Student: The target is the motility quorum-sensing regulator MqsR, from Myxococcota: MEKRTPTYDLEGFRQEFCSAKALRMTRTAQDTGLQLGLTLQDVVQVVQSMKRAHFSKSMTSHANHRIWQDVYHVPWGSVLLYVKLTVDDRGRLILSMKEK

The starting minibinder is: MSKVEKAVKKLLRSMKFYFEIKKISGDEEFLKKLKQSQGSTLLKLIKKYGVTFEEIEKEFYKKVKSKKARKLYREVKKYYKKIKKKQ

The predicted pose of the binder on its target:
């Protein structure tokens, strides 16, 4: 299922992920960071640079139809990042990221 | 900065990311998969910057004295060579 409005508050994510130690990332995001040569501080800056204008869609997780994922297309240097803002199974804010 | 220096800078950033994850993860199987992925990263850097493996290795050892970083590099090199053999 998809919708054209965000499920999660972007400012809440920016406030939560304000430092490298505060990041919660999927294993996919961790591998993407490693592949692109990002640091954890770079990932913090990706989140801090996100704007509502980057929002693409909100969609339910394929693995769990009760969990929504907000998709943003975020410019970063010469690449475009596919960033998902969502929650883990404990309801904590979590970030996924791939090169688009 | 030279092409080789740019490639090594990216490799070092990737290695720093690995160590940051290692501080917060106890999942040794996942950490091994990340090191394997760094083998692919090394291959991509060689292609992206149009340099040789030997040039990167020479520059890496010139710039990096840390025993920890050199140990990780040797593991990454092994995975890189495995990927090359399969291609």

Tutor: Every structure and every effect on binding here is a computational prediction, not a measurement.

Student: Does K10→R, in the binder's first helix, weaken predicted binding?

Tutor: No, it strengthens it, giving us our current lead. The starting design has no reliable docking position, while this variant settles with R10 grazing the target's Q35, L36 and G37. Arginine offers more hydrogen-bond donors than lysine, though such light contact explains little.

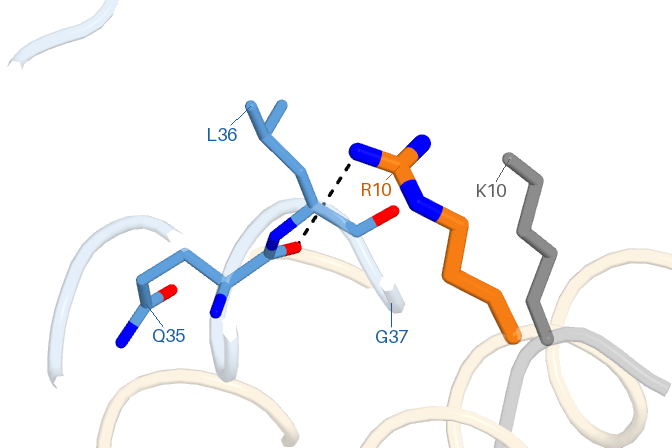
K10→R beside target Q35, L36 and G37, with the old side chain gray, the new one orange and target residues blue. In every panel, a dashed line is a polar contact in that particular model; the discussion ignores those that don't recur across predictions.

Student: Suppose R10→L is introduced. What happens?

Tutor: Binding is predicted to weaken. The light contact gives way to an uncertain placement of the whole binder. Leucine is shorter and its side chain cannot hydrogen-bond, which may suit this spot poorly.

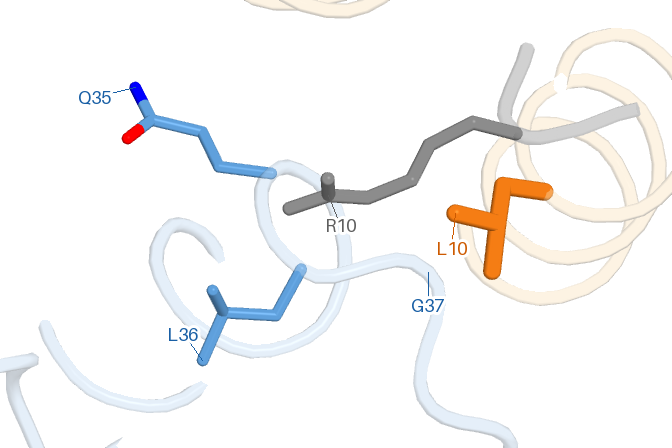
R10→L beside target Q35, L36 and G37.

Student: Would S2→T/E20→Q strengthen the grip?

Tutor: No, predicted binding stays roughly where it was, so neither mutation is kept. Binder position 2, in a loop, makes no lasting contact either way. In the first helix, Q20 rests against the target's L40 and hydrogen-bonds to its backbone just as E20 does, so the charge seems dispensable.

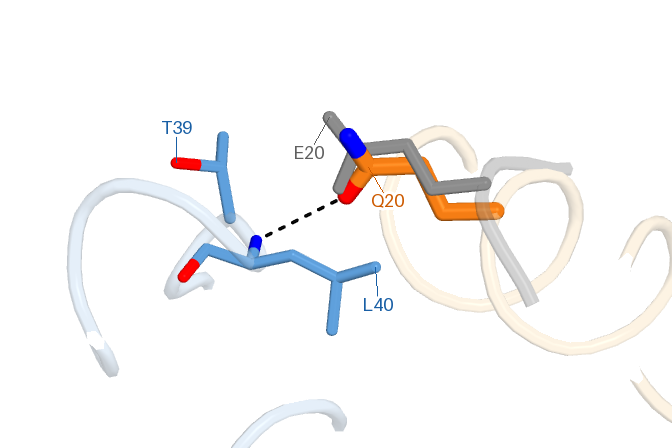
E20→Q beside target T39 and L40.

Student: Does F17→M/K62→R weaken binding?

Tutor: No, predicted binding is much stronger, and this becomes the current lead. In the first helix, M17 keeps the phenylalanine's contacts with target G33, L34, T39 and L40, but drops Q30 and L38. The binder's D27 also comes to rest on the target's R27. Flexible methionine may fit better than a rigid ring. Position 62, in the third helix, has no stable contact before or after, but neither mutation is tested alone.

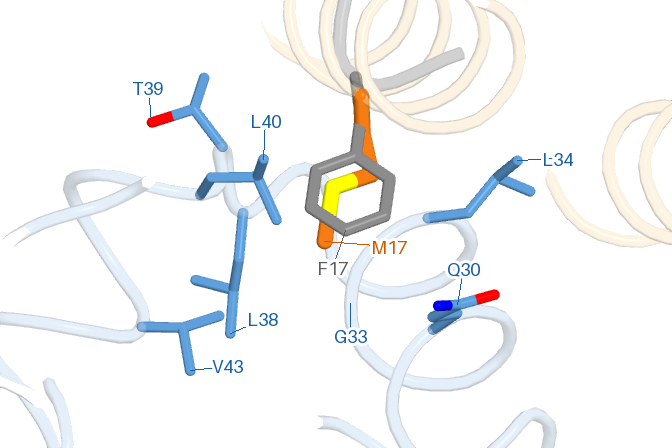
F17→M among target Q30, G33, L34, L38, T39, L40 and V43.

Student: What if F30→L/K44→R goes into the second helix?

Tutor: Predicted binding falls sharply. The binder's F30 covers target R27 and Q30, while leucine reaches only R27. R44 trades lysine's hydrogen bond to target Q35 for packing and adds a salt bridge to target E99. Elsewhere, the binder's Y18, D27 and L34 lose packing, and its K33 nears the like-charged target R27. The new salt bridge apparently cannot make up for this.

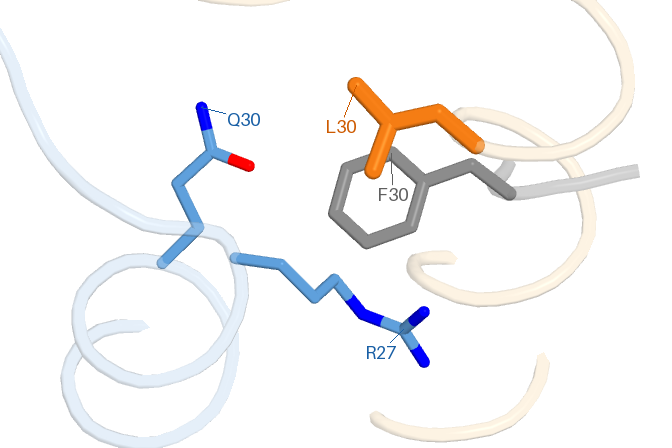
F30→L beside target R27 and Q30.

Student: Would R10→Y/S14→V tighten the grip?

Tutor: No, the predicted grip is far weaker. R10 lies against target G37, whereas Y10 packs against L36 and hydrogen-bonds to the Q35 backbone. One turn along the helix, the binder's S14 hydrogen-bonds to the backbone of target L34, and valine can only lean on that residue.

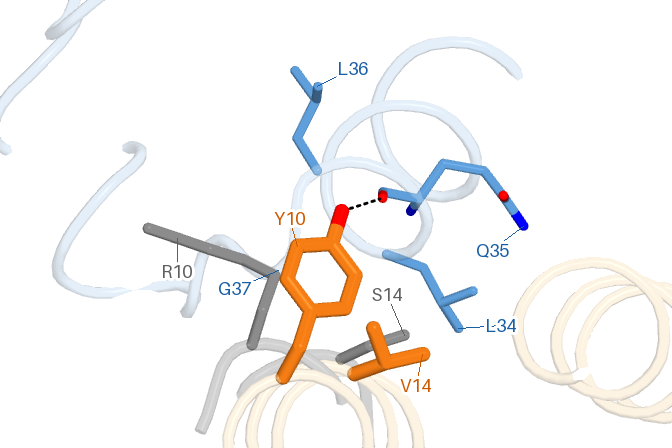
R10→Y/S14→V beside target L34, Q35, L36 and G37.

Student: Does S14→V alone weaken binding?

Tutor: Yes, severely, according to the prediction. The binder no longer docks with any certainty, so this mutation is damaging by itself. Valine lacks the hydroxyl that bonds to the target's L34 backbone, and its branching may crowd a close approach.

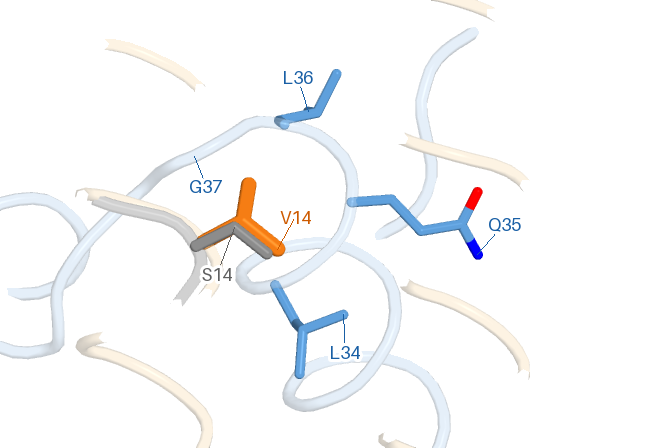
S14→V overlaid on the earlier design's pose, beside target L34, Q35, L36 and G37.

Student: Suppose we introduce R13→H.

Tutor: Binding is expected to weaken. From the first helix, R13 lies against target G37, hydrogen-bonds to its backbone and forms a salt bridge with D42. Histidine only packs against G37 and T39, probably being too short and too seldom charged to do more. The binder's R10 picks up a G37 backbone bond, but its K16 leaves target T39 and its S37 loses a hydrogen bond to Q35.

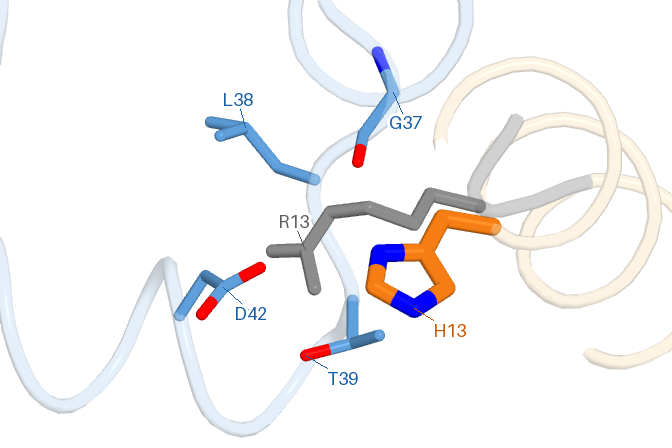
R13→H beside target G37, L38, T39 and D42.

Student: Would E20→Q/I24→M strengthen the grip?

Tutor: Yes, predicted binding improves, and this is now the current lead. I24, in the first helix, only brushes target Q30, while the longer methionine packs against L40. Q20 retains the L40 contacts and adds a hydrogen bond to target Q41. The earlier variant containing E20→Q changed little, which points toward M24, but that was a different background and the two may cooperate.

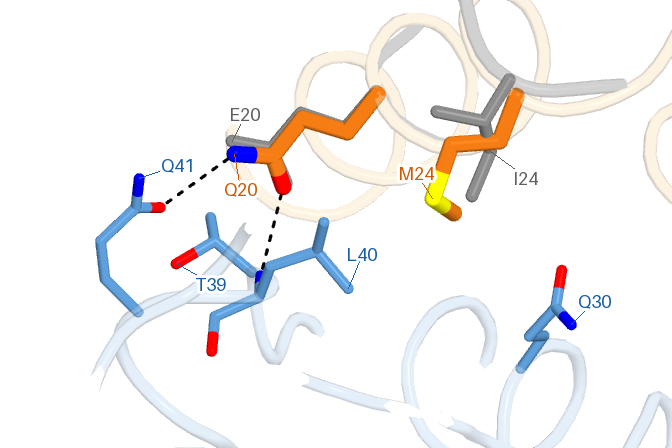
E20→Q/I24→M beside target Q30, T39, L40 and Q41.

Student: Does F30→L/L34→V weaken binding?

Tutor: Yes, greatly, and the prediction finds no dependable pose. In the lead, the binder's F30 covers target R27 and Q30, and its L34 sits against target D31 and L34. Shrinking both probably leaves the second helix too little nonpolar surface to rest on the target.

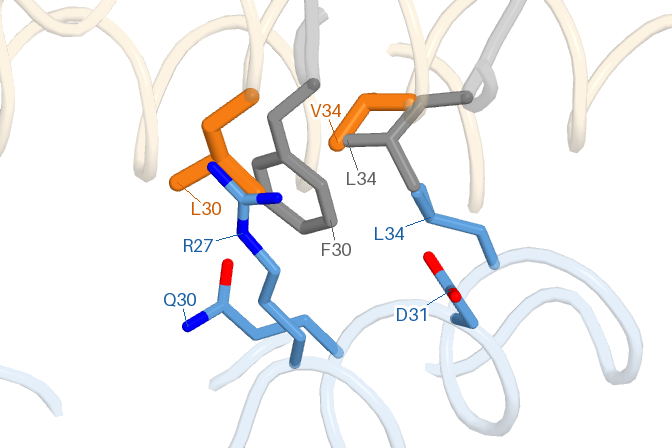
Binder F30→L/L34→V beside target R27, Q30, D31 and L34.

Student: What would Q20→M/F30→L do?

Tutor: Predicted binding drops steeply, again without a settled pose. Methionine cannot reproduce Q20's hydrogen bonds to target L40 and Q41, and leucine removes the ring lying on target R27 and Q30. Every variant with F30→L has fared badly, though each carries a second mutation.

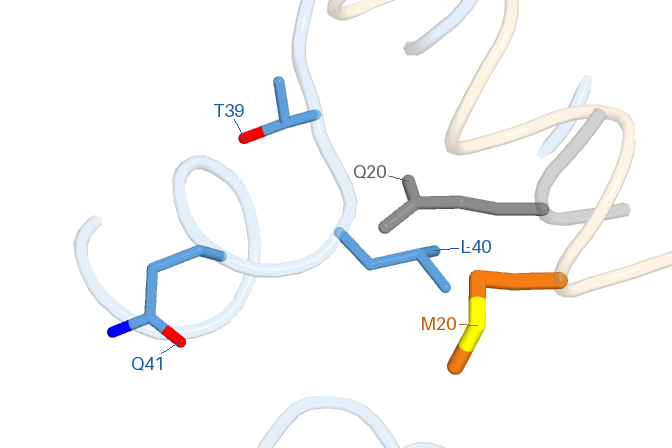
Q20→M beside target T39, L40 and Q41.

Student: Would R13→H strengthen the grip of the current lead?

Tutor: No, here the predicted loss is large. Histidine again touches target G37 and T39 without the backbone bond or the D42 salt bridge. The binder's R10 also loses its bond to the target's L36 backbone, and M24 comes off L40, suggesting that R13 helps seat the whole helix.

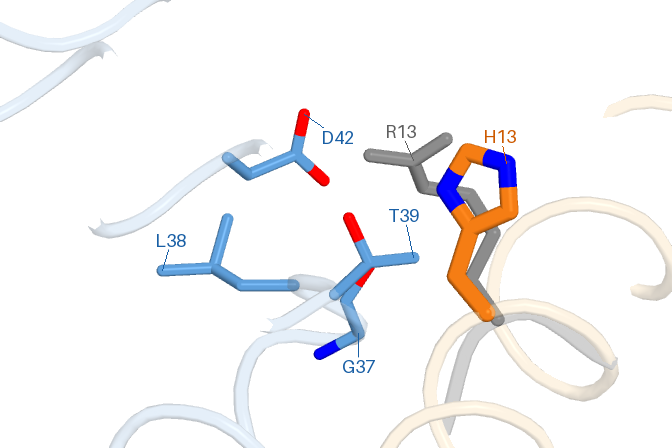
R13→H beside target G37, L38, T39 and D42.

Student: Does Y18→N/D27→S weaken binding?

Tutor: Yes, it is predicted to be much weaker, with no trustworthy placement. In the lead, Y18 in the first helix packs against target L34, and D27 in the following loop forms a salt bridge with target R27. Asparagine gives up the aromatic surface and serine the charge, and either loss could be responsible.

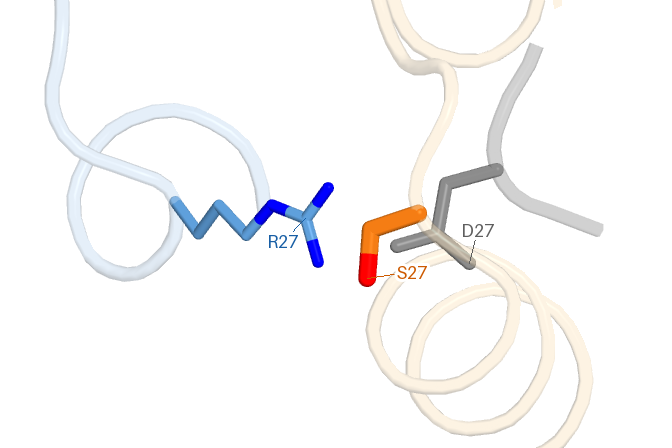
D27→S overlaid on the earlier design's pose, beside target R27.

Student: Suppose R13→H/S14→I is introduced.

Tutor: Binding is expected to suffer badly, and the docking becomes uncertain. The mutations remove the groups that bond to target D42 and the backbones of G37 and L34. R13→H is already costly alone, so isoleucine's share is unclear, although it is branched and nonpolar like the valine tried there.

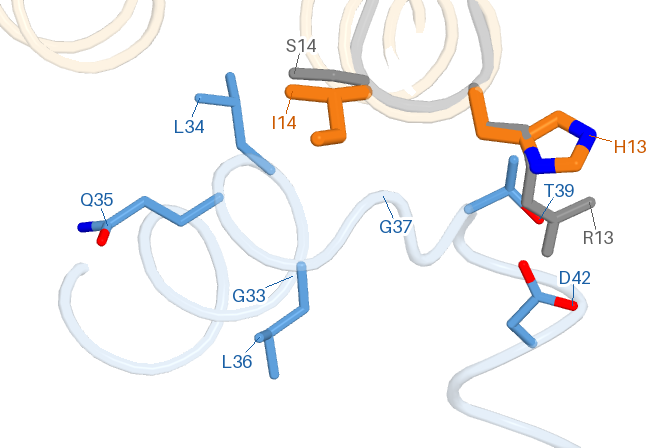
R13→H/S14→I overlaid on the earlier design's pose, beside target G33, L34, Q35, L36, G37, T39 and D42.

Student: Would S37→N/Q38→M, in the second helix, improve the grip?

Tutor: No, predicted binding barely moves, and the lead stays. S37 hydrogen-bonds to target D31 and Q35, while asparagine keeps the D31 bond and simply packs against Q35. M38 rests on target L34 as glutamine does. The binder's S14 gains packing on that leucine and its T41 leaves Q35, so the small changes may cancel.

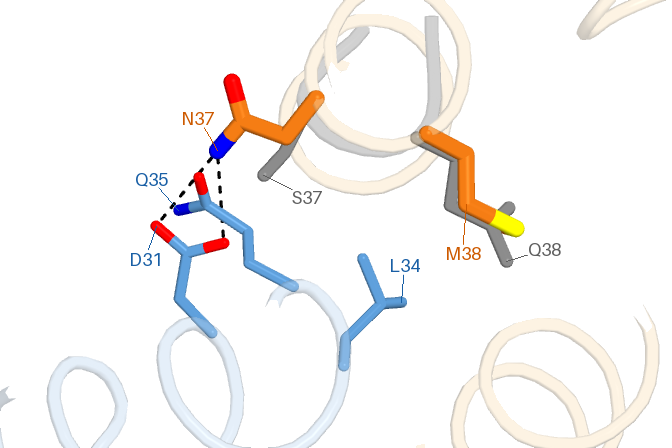
S37→N/Q38→M beside target D31, L34 and Q35.

Student: Does Q20→N weaken binding?

Tutor: Yes, in the prediction it does. Asparagine still touches target L40 but bonds to neither its backbone nor Q41, presumably because it is one carbon shorter. The binder's K16, M17 and M24 lose packing on target T39, L38 and L40 respectively, despite gains for R10 at target G37.

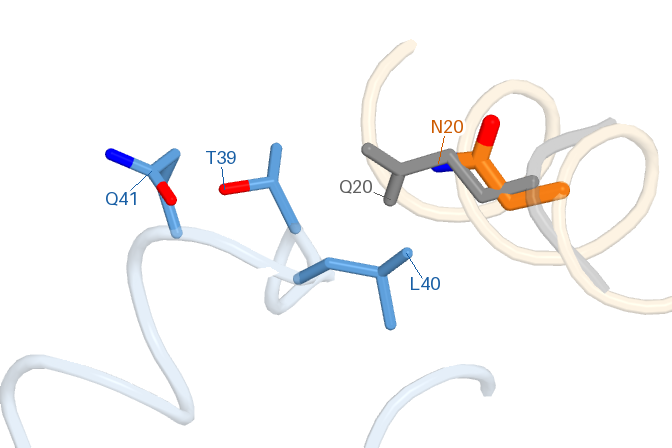
Q20→N beside target T39, L40 and Q41.

Student: What happens with R10→F/D27→R?

Tutor: Predicted binding is far poorer, and no clear pose emerges. Phenylalanine cannot make R10's hydrogen bond to the target's L36 backbone. At binder position 27, a positive charge replaces the negative partner of the target's R27. Repulsion is plausible, but the two effects cannot be separated.

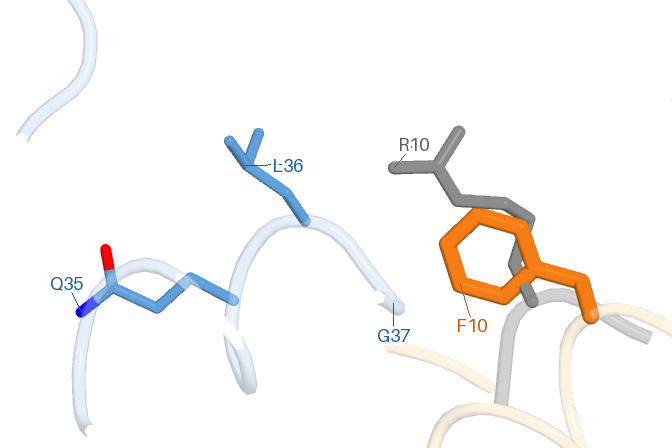
R10→F beside target Q35, L36 and G37.

Student: Would Q38→N/K44→F strengthen the grip?

Tutor: No, the predicted grip weakens greatly and the binder's placement is unresolved. In the lead, Q38 packs against target L34 and K44 just skims Q35. Asparagine may fall short of the leucine, but these modest contacts do not explain so large a loss.

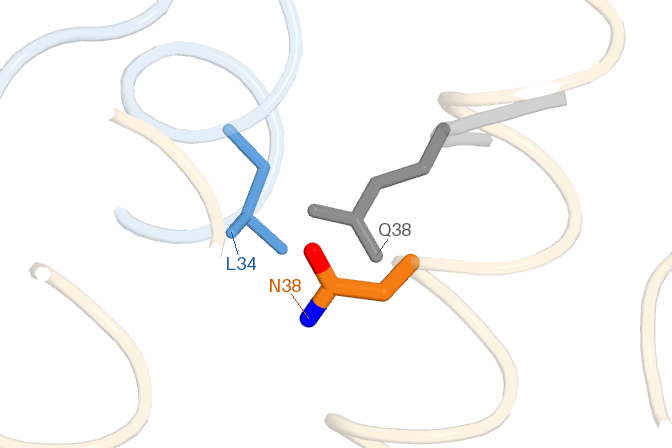
Q38→N beside target L34.

Student: Does Q20→F weaken binding?

Tutor: Yes, by a wide margin in the prediction. The ring packs against target L40 but cannot make glutamine's hydrogen bonds. The binder's R13 also loses its bonds to target G37 and D42, and K16 leaves T39. New contacts at target G37 and Q35 do not compensate, and the ring may be nudging the helix out of place.

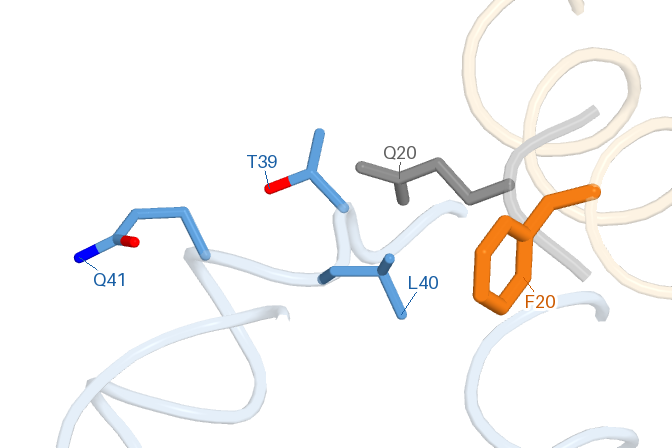
Q20→F beside target T39, L40 and Q41.

Student: Which design comes out best overall?

Tutor: The lead carrying K10→R/F17→M/E20→Q/I24→M/K62→R. It has a confidently modelled interface and far better predicted binding than the start.

Its sequence is: MSKVEKAVKRLLRSMKMYFQIKKMSGDEEFLKKLKQSQGSTLLKLIKKYGVTFEEIEKEFYRKVKSKKARKLYREVKKYYKKIKKKQ

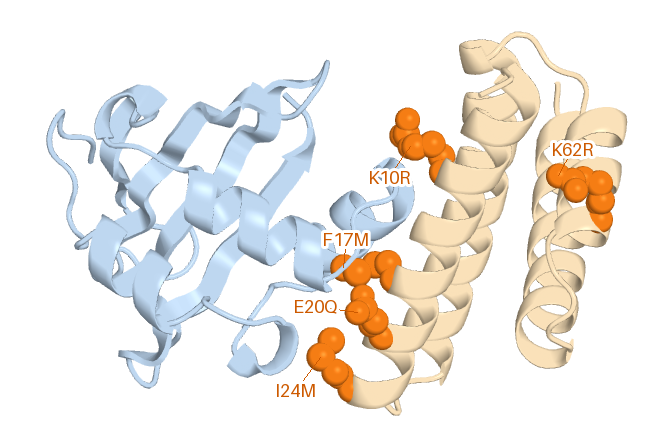
The final complex, with the target pale blue, the binder pale orange and side chains that differ from the start as orange spheres.

Student: So what does this target want from a binder?

Tutor: The predictions favor polar side chains on the first helix that can reach the target's backbone: R10 to L36, R13 to G37, S14 to L34 and Q20 to L40. R13 also pairs with target D42, and Q20 with Q41. Single mutations support these choices at all four positions.

They also favor nonpolar packing around the target's L34 and L40, supplied by the binder's M17, Y18, M24 and L34. Near the target's R27, they favor an acidic residue at binder position 27 and an aromatic ring at 30. The evidence for these comes from paired mutations, so it is less certain. Binder positions 37 and 38 tolerate asparagine and methionine together.

The changes to avoid, on these predictions, are leucine at binder position 10, histidine at 13, a branched nonpolar residue at 14, and a shorter or aromatic side chain at 20. Shrinking F30 or removing D27's negative charge also looks risky.